The target was a spore coat protein from Bacillales, possibly just one domain of it. The site was a helical surface where leucine, methionine and isoleucine side chains lay among charged residues, many of them acidic.

Target sequence: MNDDKKKLEEVLSHSLEVEEDLMRTYLITADNIHDDAELKNRLENFAEGNAKRTDQLMNELKELKDK

Starting nanobody (VHH): EVQLVESGGGVVQPGGSLRLSCAASGFIFSAAYMYWYRQAAGIERELIASILSDGFTKYVKSVKGRFTISRDNSENTMYLQMNSLRAEDTGLYYCATIGRDLGSGRYREHWGQGTLVTVSS

This is the structural model for those sequences.
């Protein structure tokens, strides 16, 4: 039981790190795009998704630890 | 208008300590992700510490155990406590945020101007 909870926590923590890293990467990359407004906007939209999932993963980790 | 103002940089001897501050305005600080970057001469700016809106922190290997990132949401301020400073920590230290712009409501990154840290004998 405790091993399964620990493995789930590790997956969620890793996923949080990946989502947050992608959010930063897409925003920084989009800021450097000057000649392709569609790609720039698409990366910014990707970052919105990454940010929402980052927030949700933080909540899931909090709830997992409180159980 | 988003503003990030770093302070607390200076000249310090190896083994010394400094505390950097980043005063923030123009966005909802409590919901924002906050970061410290540093840039040494001739090197690209590198992320060294992160603190998410819930207080989750992450550090790069070269500063872990020596630097502590923190935030005070009531004062809209982020800090970086730097202990056991080394010559290789010399550089320009930038505060950065990713948060929702008040106007657009979209996540946007913003940067401060940087505060200089010099570690030398």
């Amino acid at each position: 039981m405790n091993d399964d909870k620990k493995k789930l926590e590790e997956v969620l923590s890793h996923s949080l790190e990946v989502e947050e890293d992608l959010m930063r990467t897409y925003l920084i990359t989009a800021d450097n795009i000057h000649d392709d407004a569609e790609l720039k906007n698409r990366l910014e939209n990707f970052a919105e998704g990454n940010a929402k999932r980052t927030d949700q993963l933080m909540n899931e980790l909090k709830e997992l630890k409180d159980k | 208008e988003v503003q990030l103002v770093e302070s607390g940089g200076g000249v310090v001897q190896p083994g010394g300590s400094l505390r950097l501050s980043c005063a923030a305005s123009g966005f909802i600080f409590s919901a924002a992700y906050m970061y410290w970057y540093r840039q040494a001469a001739g090197i690209e700016r590198e992320l060294i510490a992160s603190i998410l809106s819930d207080g989750f922190t992450k550090y790069v290997k070269s500063v872990k155990g020596r630097f502590t990132i923190s935030r005070d949401n009531s004062e809209n301020t982020m800090y970086l406590q730097m202990n056991s400073l080394r010559a290789e920590d010399t550089g320009l230290y930038y505060c950065a945020t990713i948060g929702r712009d008040l106007g657009s409501g979209r996540y946007r990154e913003h940067w401060g101007q940087g505060t200089l840290v010099t570690v030398s004998s």

All structures and outcomes here were computed, so each verdict came from a predicted interface rather than an experiment. Numbering is sequential along each chain and follows no antibody scheme. Every mutation was made in the binder, on the best design so far, called the reference, and was judged against it.

## Mutant 1: p.Ser53Pro

Ser53 in CDR2 only grazed target Asp55 and Met58. With proline there, the design ranked about level with the reference. Pro53 rested against target Met58, and binder Tyr33 picked up target Glu20, but neither contact brought a clear benefit, so serine stayed.

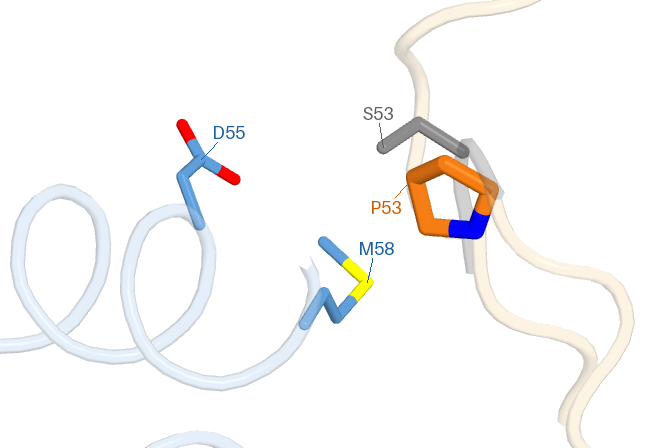
Binder p.Ser53Pro near target Asp55 and Met58, with the old side chain gray, the new one orange and target residues blue. Throughout, dashed lines are the polar contacts of just the one model drawn; a bond that most other predictions lack is treated as absent in the text.

## Mutant 2: p.Tyr35Phe

Tyr35 in CDR1 hydrogen-bonded to target Glu20 and lay against both that residue and target Arg24. The calculation disfavored phenylalanine. The ring kept both neighbors but lost the hydrogen bond, which probably mattered even though binder Ser50 now bonded to Glu20. Binder Tyr33 also lost target Met58, and binder Tyr107 lost its hydrogen bond to target Asp55.

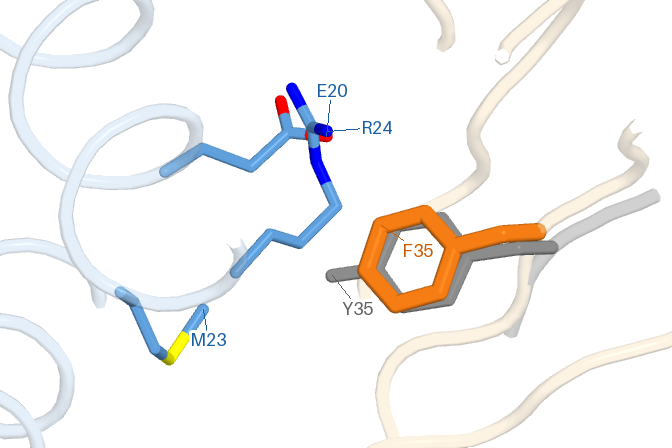
Binder p.Tyr35Phe with target Glu20, Met23 and Arg24.

## Mutant 3: p.Ser53Thr

Threonine added a methyl group to the serine that brushed target Asp55 and Met58. The ranking was essentially unchanged, and the mutation was not kept. Thr53 made only a glancing contact with Met58, suggesting a tolerant position that contributed little.

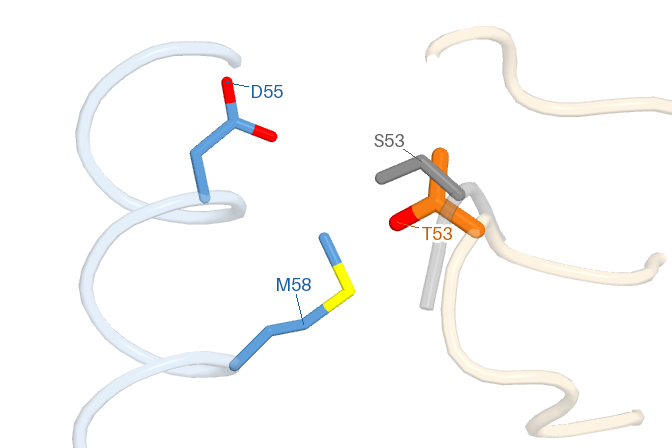
Binder p.Ser53Thr beside target Asp55 and Met58.

## Mutant 4: p.Arg108Leu

Arg108 in CDR3 had only marginal contact with target Glu44. The leucine mutant ranked far lower. Leu108 found no steady partner, binder Ile98 lost target Met23, and binder Tyr107 lost its hydrogen bonds to target Glu48 and Asp55. Arginine may have helped position the loop, or supplied a useful charge near an acidic surface.

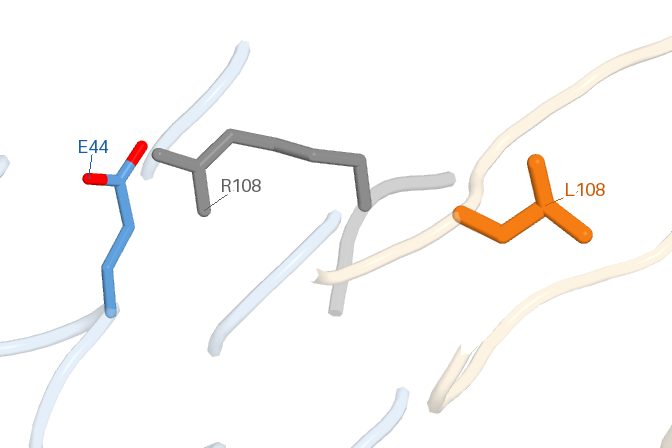
Binder p.Arg108Leu and target Glu44.

## Mutant 5: p.Tyr33Asn

Tyr33 in CDR1 nestled against target Met23, Thr54 and Met58 while hydrogen-bonding to target Asp55. Asparagine was strongly disfavored, and the binder could not be placed reliably. A short amide presumably could neither fill the ring's space nor reach as far as its hydroxyl.

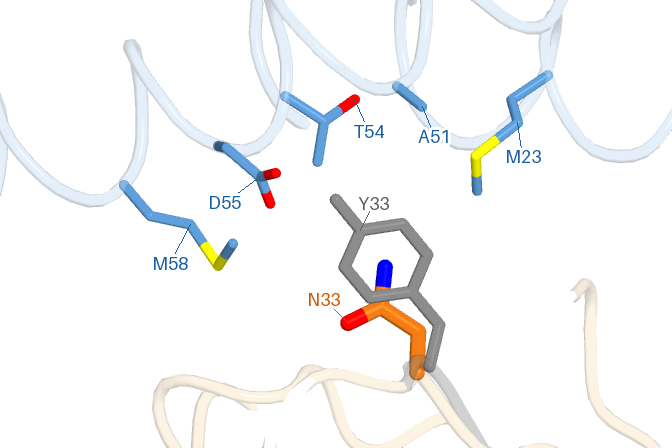
Binder p.Tyr33Asn laid onto the reference pose, with target Met23, Thr54, Asp55 and Met58.

## Mutant 6: p.Arg108His

Histidine replaced the arginine that skimmed target Glu44. This mutant ranked lower than the reference. His108 made faint contact with target Leu27, which explained little. Histidine is polar but mostly uncharged at neutral pH, so the missing positive charge was a plausible cause.

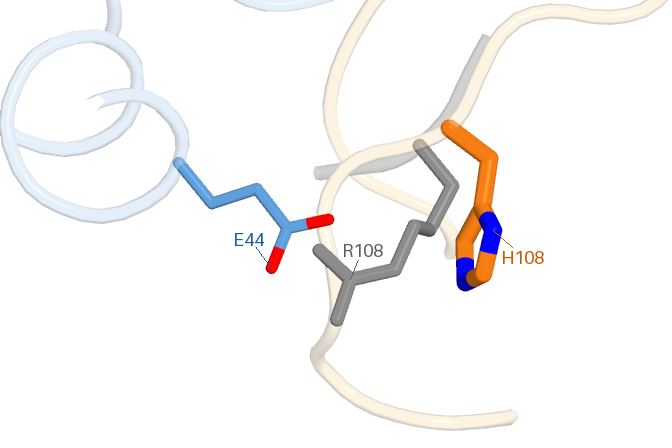
Binder p.Arg108His shown with target Glu44.

## Mutant 7: p.Tyr35Lys

Lysine took the place of the tyrosine that hydrogen-bonded to target Glu20 and leaned on target Arg24. The design ranked far lower, and no trustworthy pose emerged. Although lysine could in principle pair with Glu20, it lacked the flat ring and may have been repelled by Arg24.

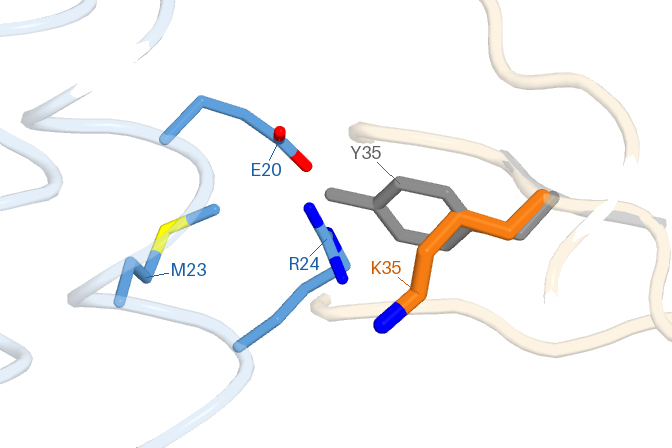
Binder p.Tyr35Lys laid onto the reference pose, with target Glu20, Met23 and Arg24.

## Mutant 8: p.Ile98Asp

Ile98 in CDR3 sat against target Met23, Arg24 and Leu27. The calculation heavily disfavored aspartate and gave no dependable arrangement of the complex. Burying a carboxylate against methionine and leucine was probably too costly, even with an arginine nearby.

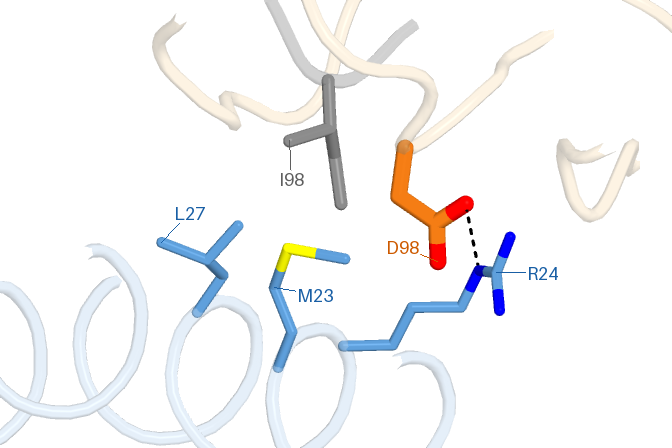
Binder p.Ile98Asp with target Met23, Arg24 and Leu27.

## Mutant 9: p.Ile98Gly

Glycine removed the side chain that covered target Met23, Arg24 and Leu27, without adding a charge. It also ranked far lower, with the pose left uncertain. Together with the aspartate result, this suggested that the patch needed nonpolar bulk, and that avoiding charge was not enough.

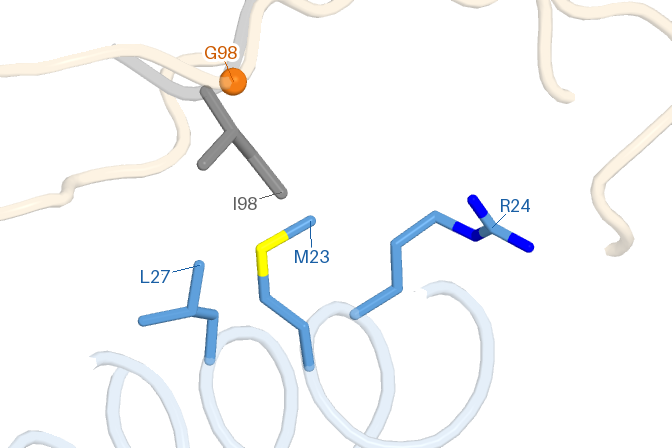
Binder p.Ile98Gly with target Met23, Arg24 and Leu27.

## Mutant 10: p.Glu109Asp

Glu109 in CDR3 touched target Ile28 and carried its negative charge close to target Asp31. The shorter acid was disfavored. Asp109 lost Ile28 but stayed near Asp31, likely keeping the repulsion while giving up useful packing. Other contacts shifted too: binder Asp54 gained a salt bridge to target Lys62, while binder Tyr35 and Leu52 lost their packing against target Glu20.

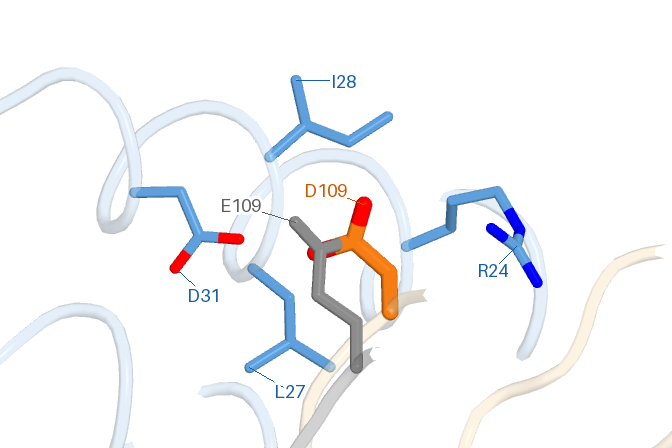
Binder p.Glu109Asp among target Arg24, Leu27, Ile28 and Asp31.

## Mutant 11: p.Arg108Lys

Lysine preserved the charge of the arginine that lightly contacted target Glu44. The calculation had no real preference, and arginine stayed. Lys108 had no steady target contact, although binder Arg106 gained a salt bridge to target Glu48. Set beside leucine and histidine, this pointed to positive charge as the useful property at position 108.

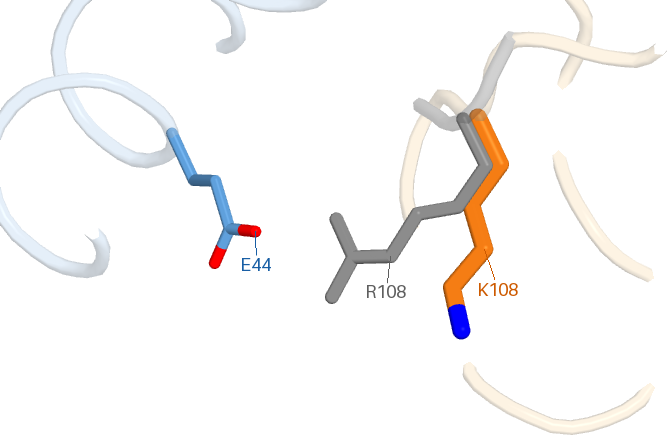
Binder p.Arg108Lys alongside target Glu44.

## Mutant 12: p.Gly99Ser

Gly99 in CDR3 made no consistent contact with the target. Serine ranked higher, and this mutant became the reference. Ser99 had no consistent partner either, so the contacts did not explain the gain. Serine allows fewer backbone conformations than glycine and may have steadied the loop.

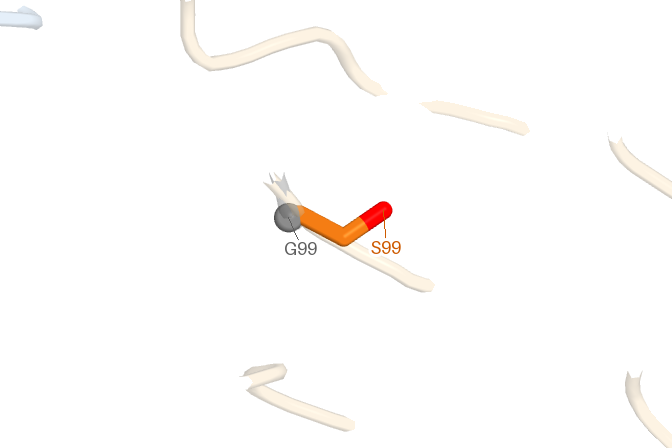
Binder p.Gly99Ser, with no target residue close enough to draw.

## Mutant 13: p.Tyr35Phe with Ser99

In the new reference, Tyr35 still hydrogen-bonded to target Glu20 and lay against target Arg24. Removing its hydroxyl again lowered the ranking. Phe35 kept the packing without the bond, and binder Tyr107 lost its bond to target Asp55. Binder Ser50, Phe56 and Lys58 gained contacts with target Glu20, Leu16 and Glu17, respectively, but these apparently could not make up for the hydroxyl.

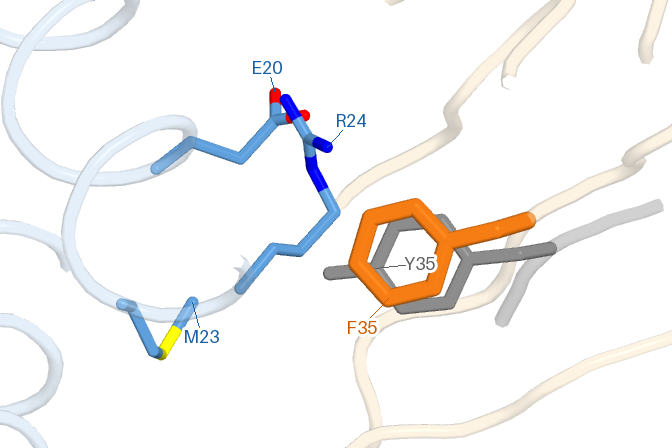
Binder p.Tyr35Phe beside target Glu20, Met23 and Arg24.

## Mutant 14: p.Tyr33Val

Tyr33 now contacted target Met23 and Thr54, with hydrogen bonds to target Asp55 and the backbone of target Ala51. Valine ranked far below the reference and yielded no reliable pose. Since neither a small polar nor a small nonpolar residue served, the position seemed to need tyrosine's size, its hydroxyl or both.

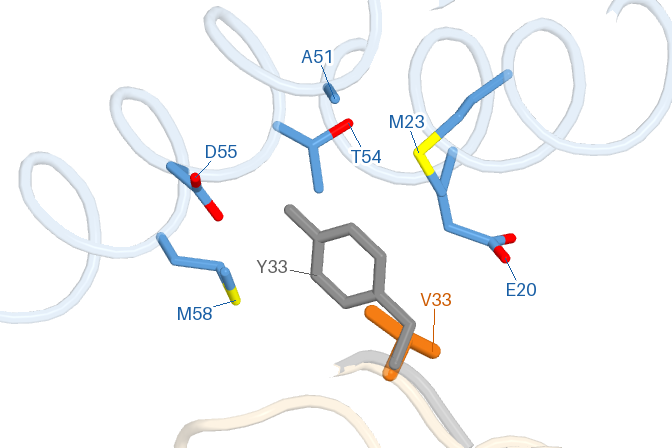
Binder p.Tyr33Val laid onto the reference pose, with target residues including Met23, Ala51, Thr54 and Asp55.

## Mutant 15: p.Tyr35Lys with Ser99

Lysine again replaced the tyrosine facing target Glu20 and Arg24, this time with Ser99 present. It was strongly disfavored. Lys35 formed a salt bridge with target Glu48, but in a different binding pose. The original arrangement probably could not accommodate lysine, and one new ion pair was a poor exchange for it.

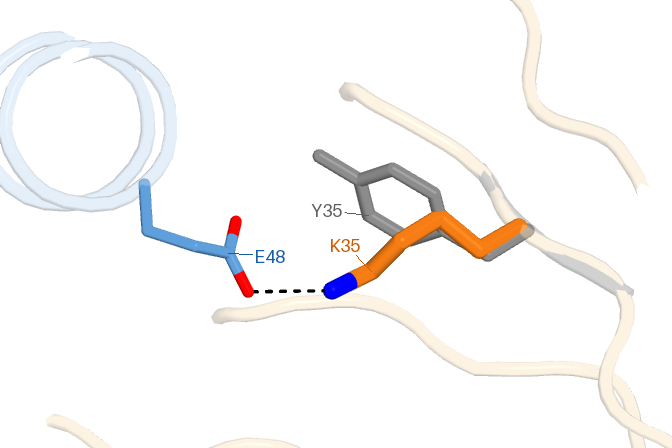
Binder p.Tyr35Lys with target Glu48, the old binder laid onto the new pose.

## Mutant 16: p.Glu109Val

Glu109 still rested on target Ile28, near the like charge of target Asp31. The calculation favored valine, which joined Ser99 in the reference. Val109 contacted target Leu27 as well as Ile28, and binder framework residue Trp111 also reached Ile28. Unlike aspartate, valine removed the negative charge and offered a nonpolar surface, and either change could have helped.

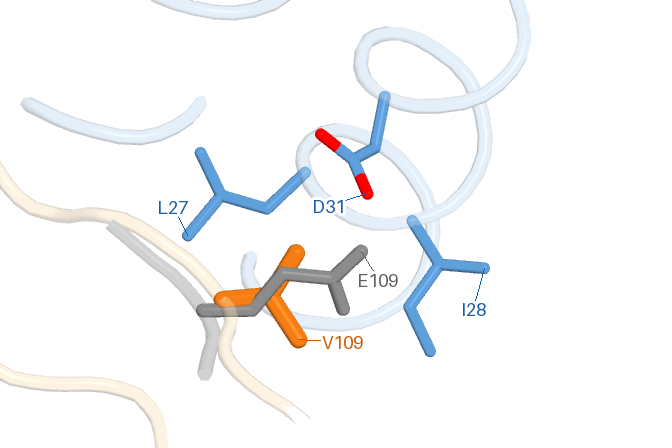
Binder p.Glu109Val with target Leu27, Ile28 and Asp31.

## Mutant 17: p.Tyr35Asn

Asparagine offered a neutral hydrogen-bonding group where tyrosine had bonded to target Glu20 and pressed against target Arg24. The mutant ranked lower. Asn35 scarcely reached either residue, and binder Lys58 ended up near the like charge of Arg24. The amide was probably too short for the job.

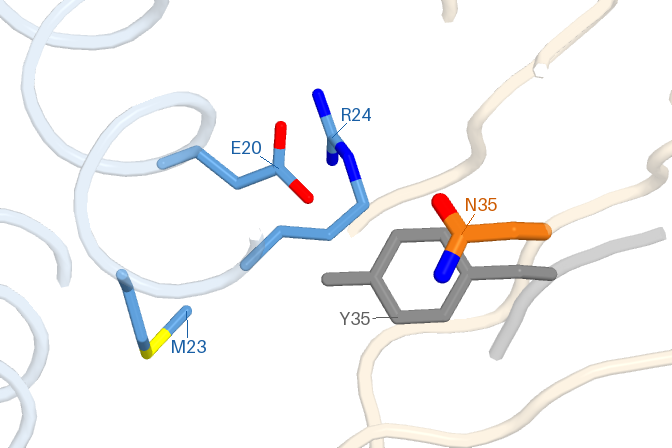
Binder p.Tyr35Asn near target Glu20, Met23 and Arg24.

## Mutant 18: p.Asp54Leu

Asp54 in CDR2 lay against target Met58. Leucine ranked higher and was carried forward. Leu54 contacted target Met58 and Lys62, and binder Phe56 gained target Met58, Leu61 and Lys62, although binder Tyr33 lost Met58. Leucine likely suited the methionine and the hydrocarbon stem of the lysine better than a carboxylate did, allowing a broader nonpolar cluster.

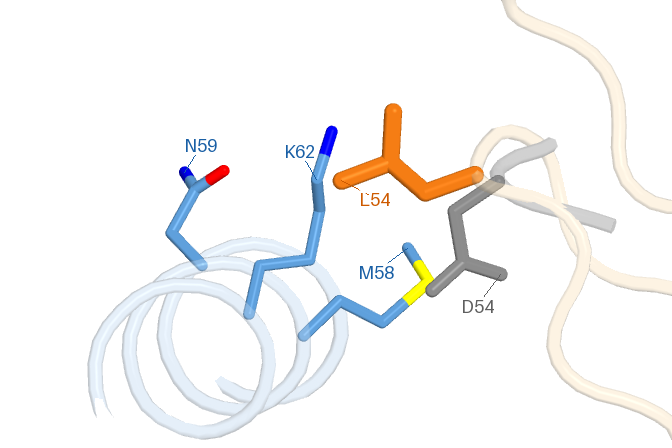
Binder p.Asp54Leu with target Met58, Asn59 and Lys62.

## The final design and what the target wanted

The best design combined p.Gly99Ser, p.Glu109Val and p.Asp54Leu. It ranked far higher than the start, and its interface was predicted with confidence.

Final sequence: EVQLVESGGGVVQPGGSLRLSCAASGFIFSAAYMYWYRQAAGIERELIASILSLGFTKYVKSVKGRFTISRDNSENTMYLQMNSLRAEDTGLYYCATISRDLGSGRYRVHWGQGTLVTVSS

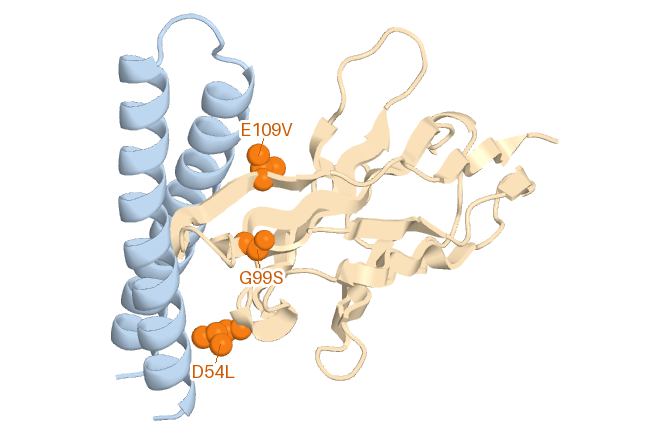
The whole final complex, with the target pale blue, the binder pale orange and the side chains that differ from the start as orange spheres.

The predictions favored a core of binder Tyr33, Tyr35 and Ile98. Each tyrosine combined ring packing with a hydrogen bond to a target acid, Asp55 for Tyr33 and Glu20 for Tyr35, while Ile98 covered target Met23, Arg24 and Leu27. Around that core, they favored nonpolar side chains over acids at binder position 109, facing target Leu27 and Ile28, and at position 54, where leucine joined binder Leu52 and Phe56 around target Met58.

In CDR3, the calculation preferred serine to glycine at 99 and arginine or lysine at 108, although neither position made much direct contact. Binder Arg100, Arg106 and Tyr107 engaged the target around Glu48, but were never mutated, so their importance remained untested. Binder position 53 accepted serine, threonine or proline about equally.

For better predicted binding, the changes to avoid were small residues at binder position 33, loss of the hydroxyl or ring at 35 (above all to lysine), loss of nonpolar bulk at 98, an uncharged residue at 108, and an acid at 109 beside target Asp31.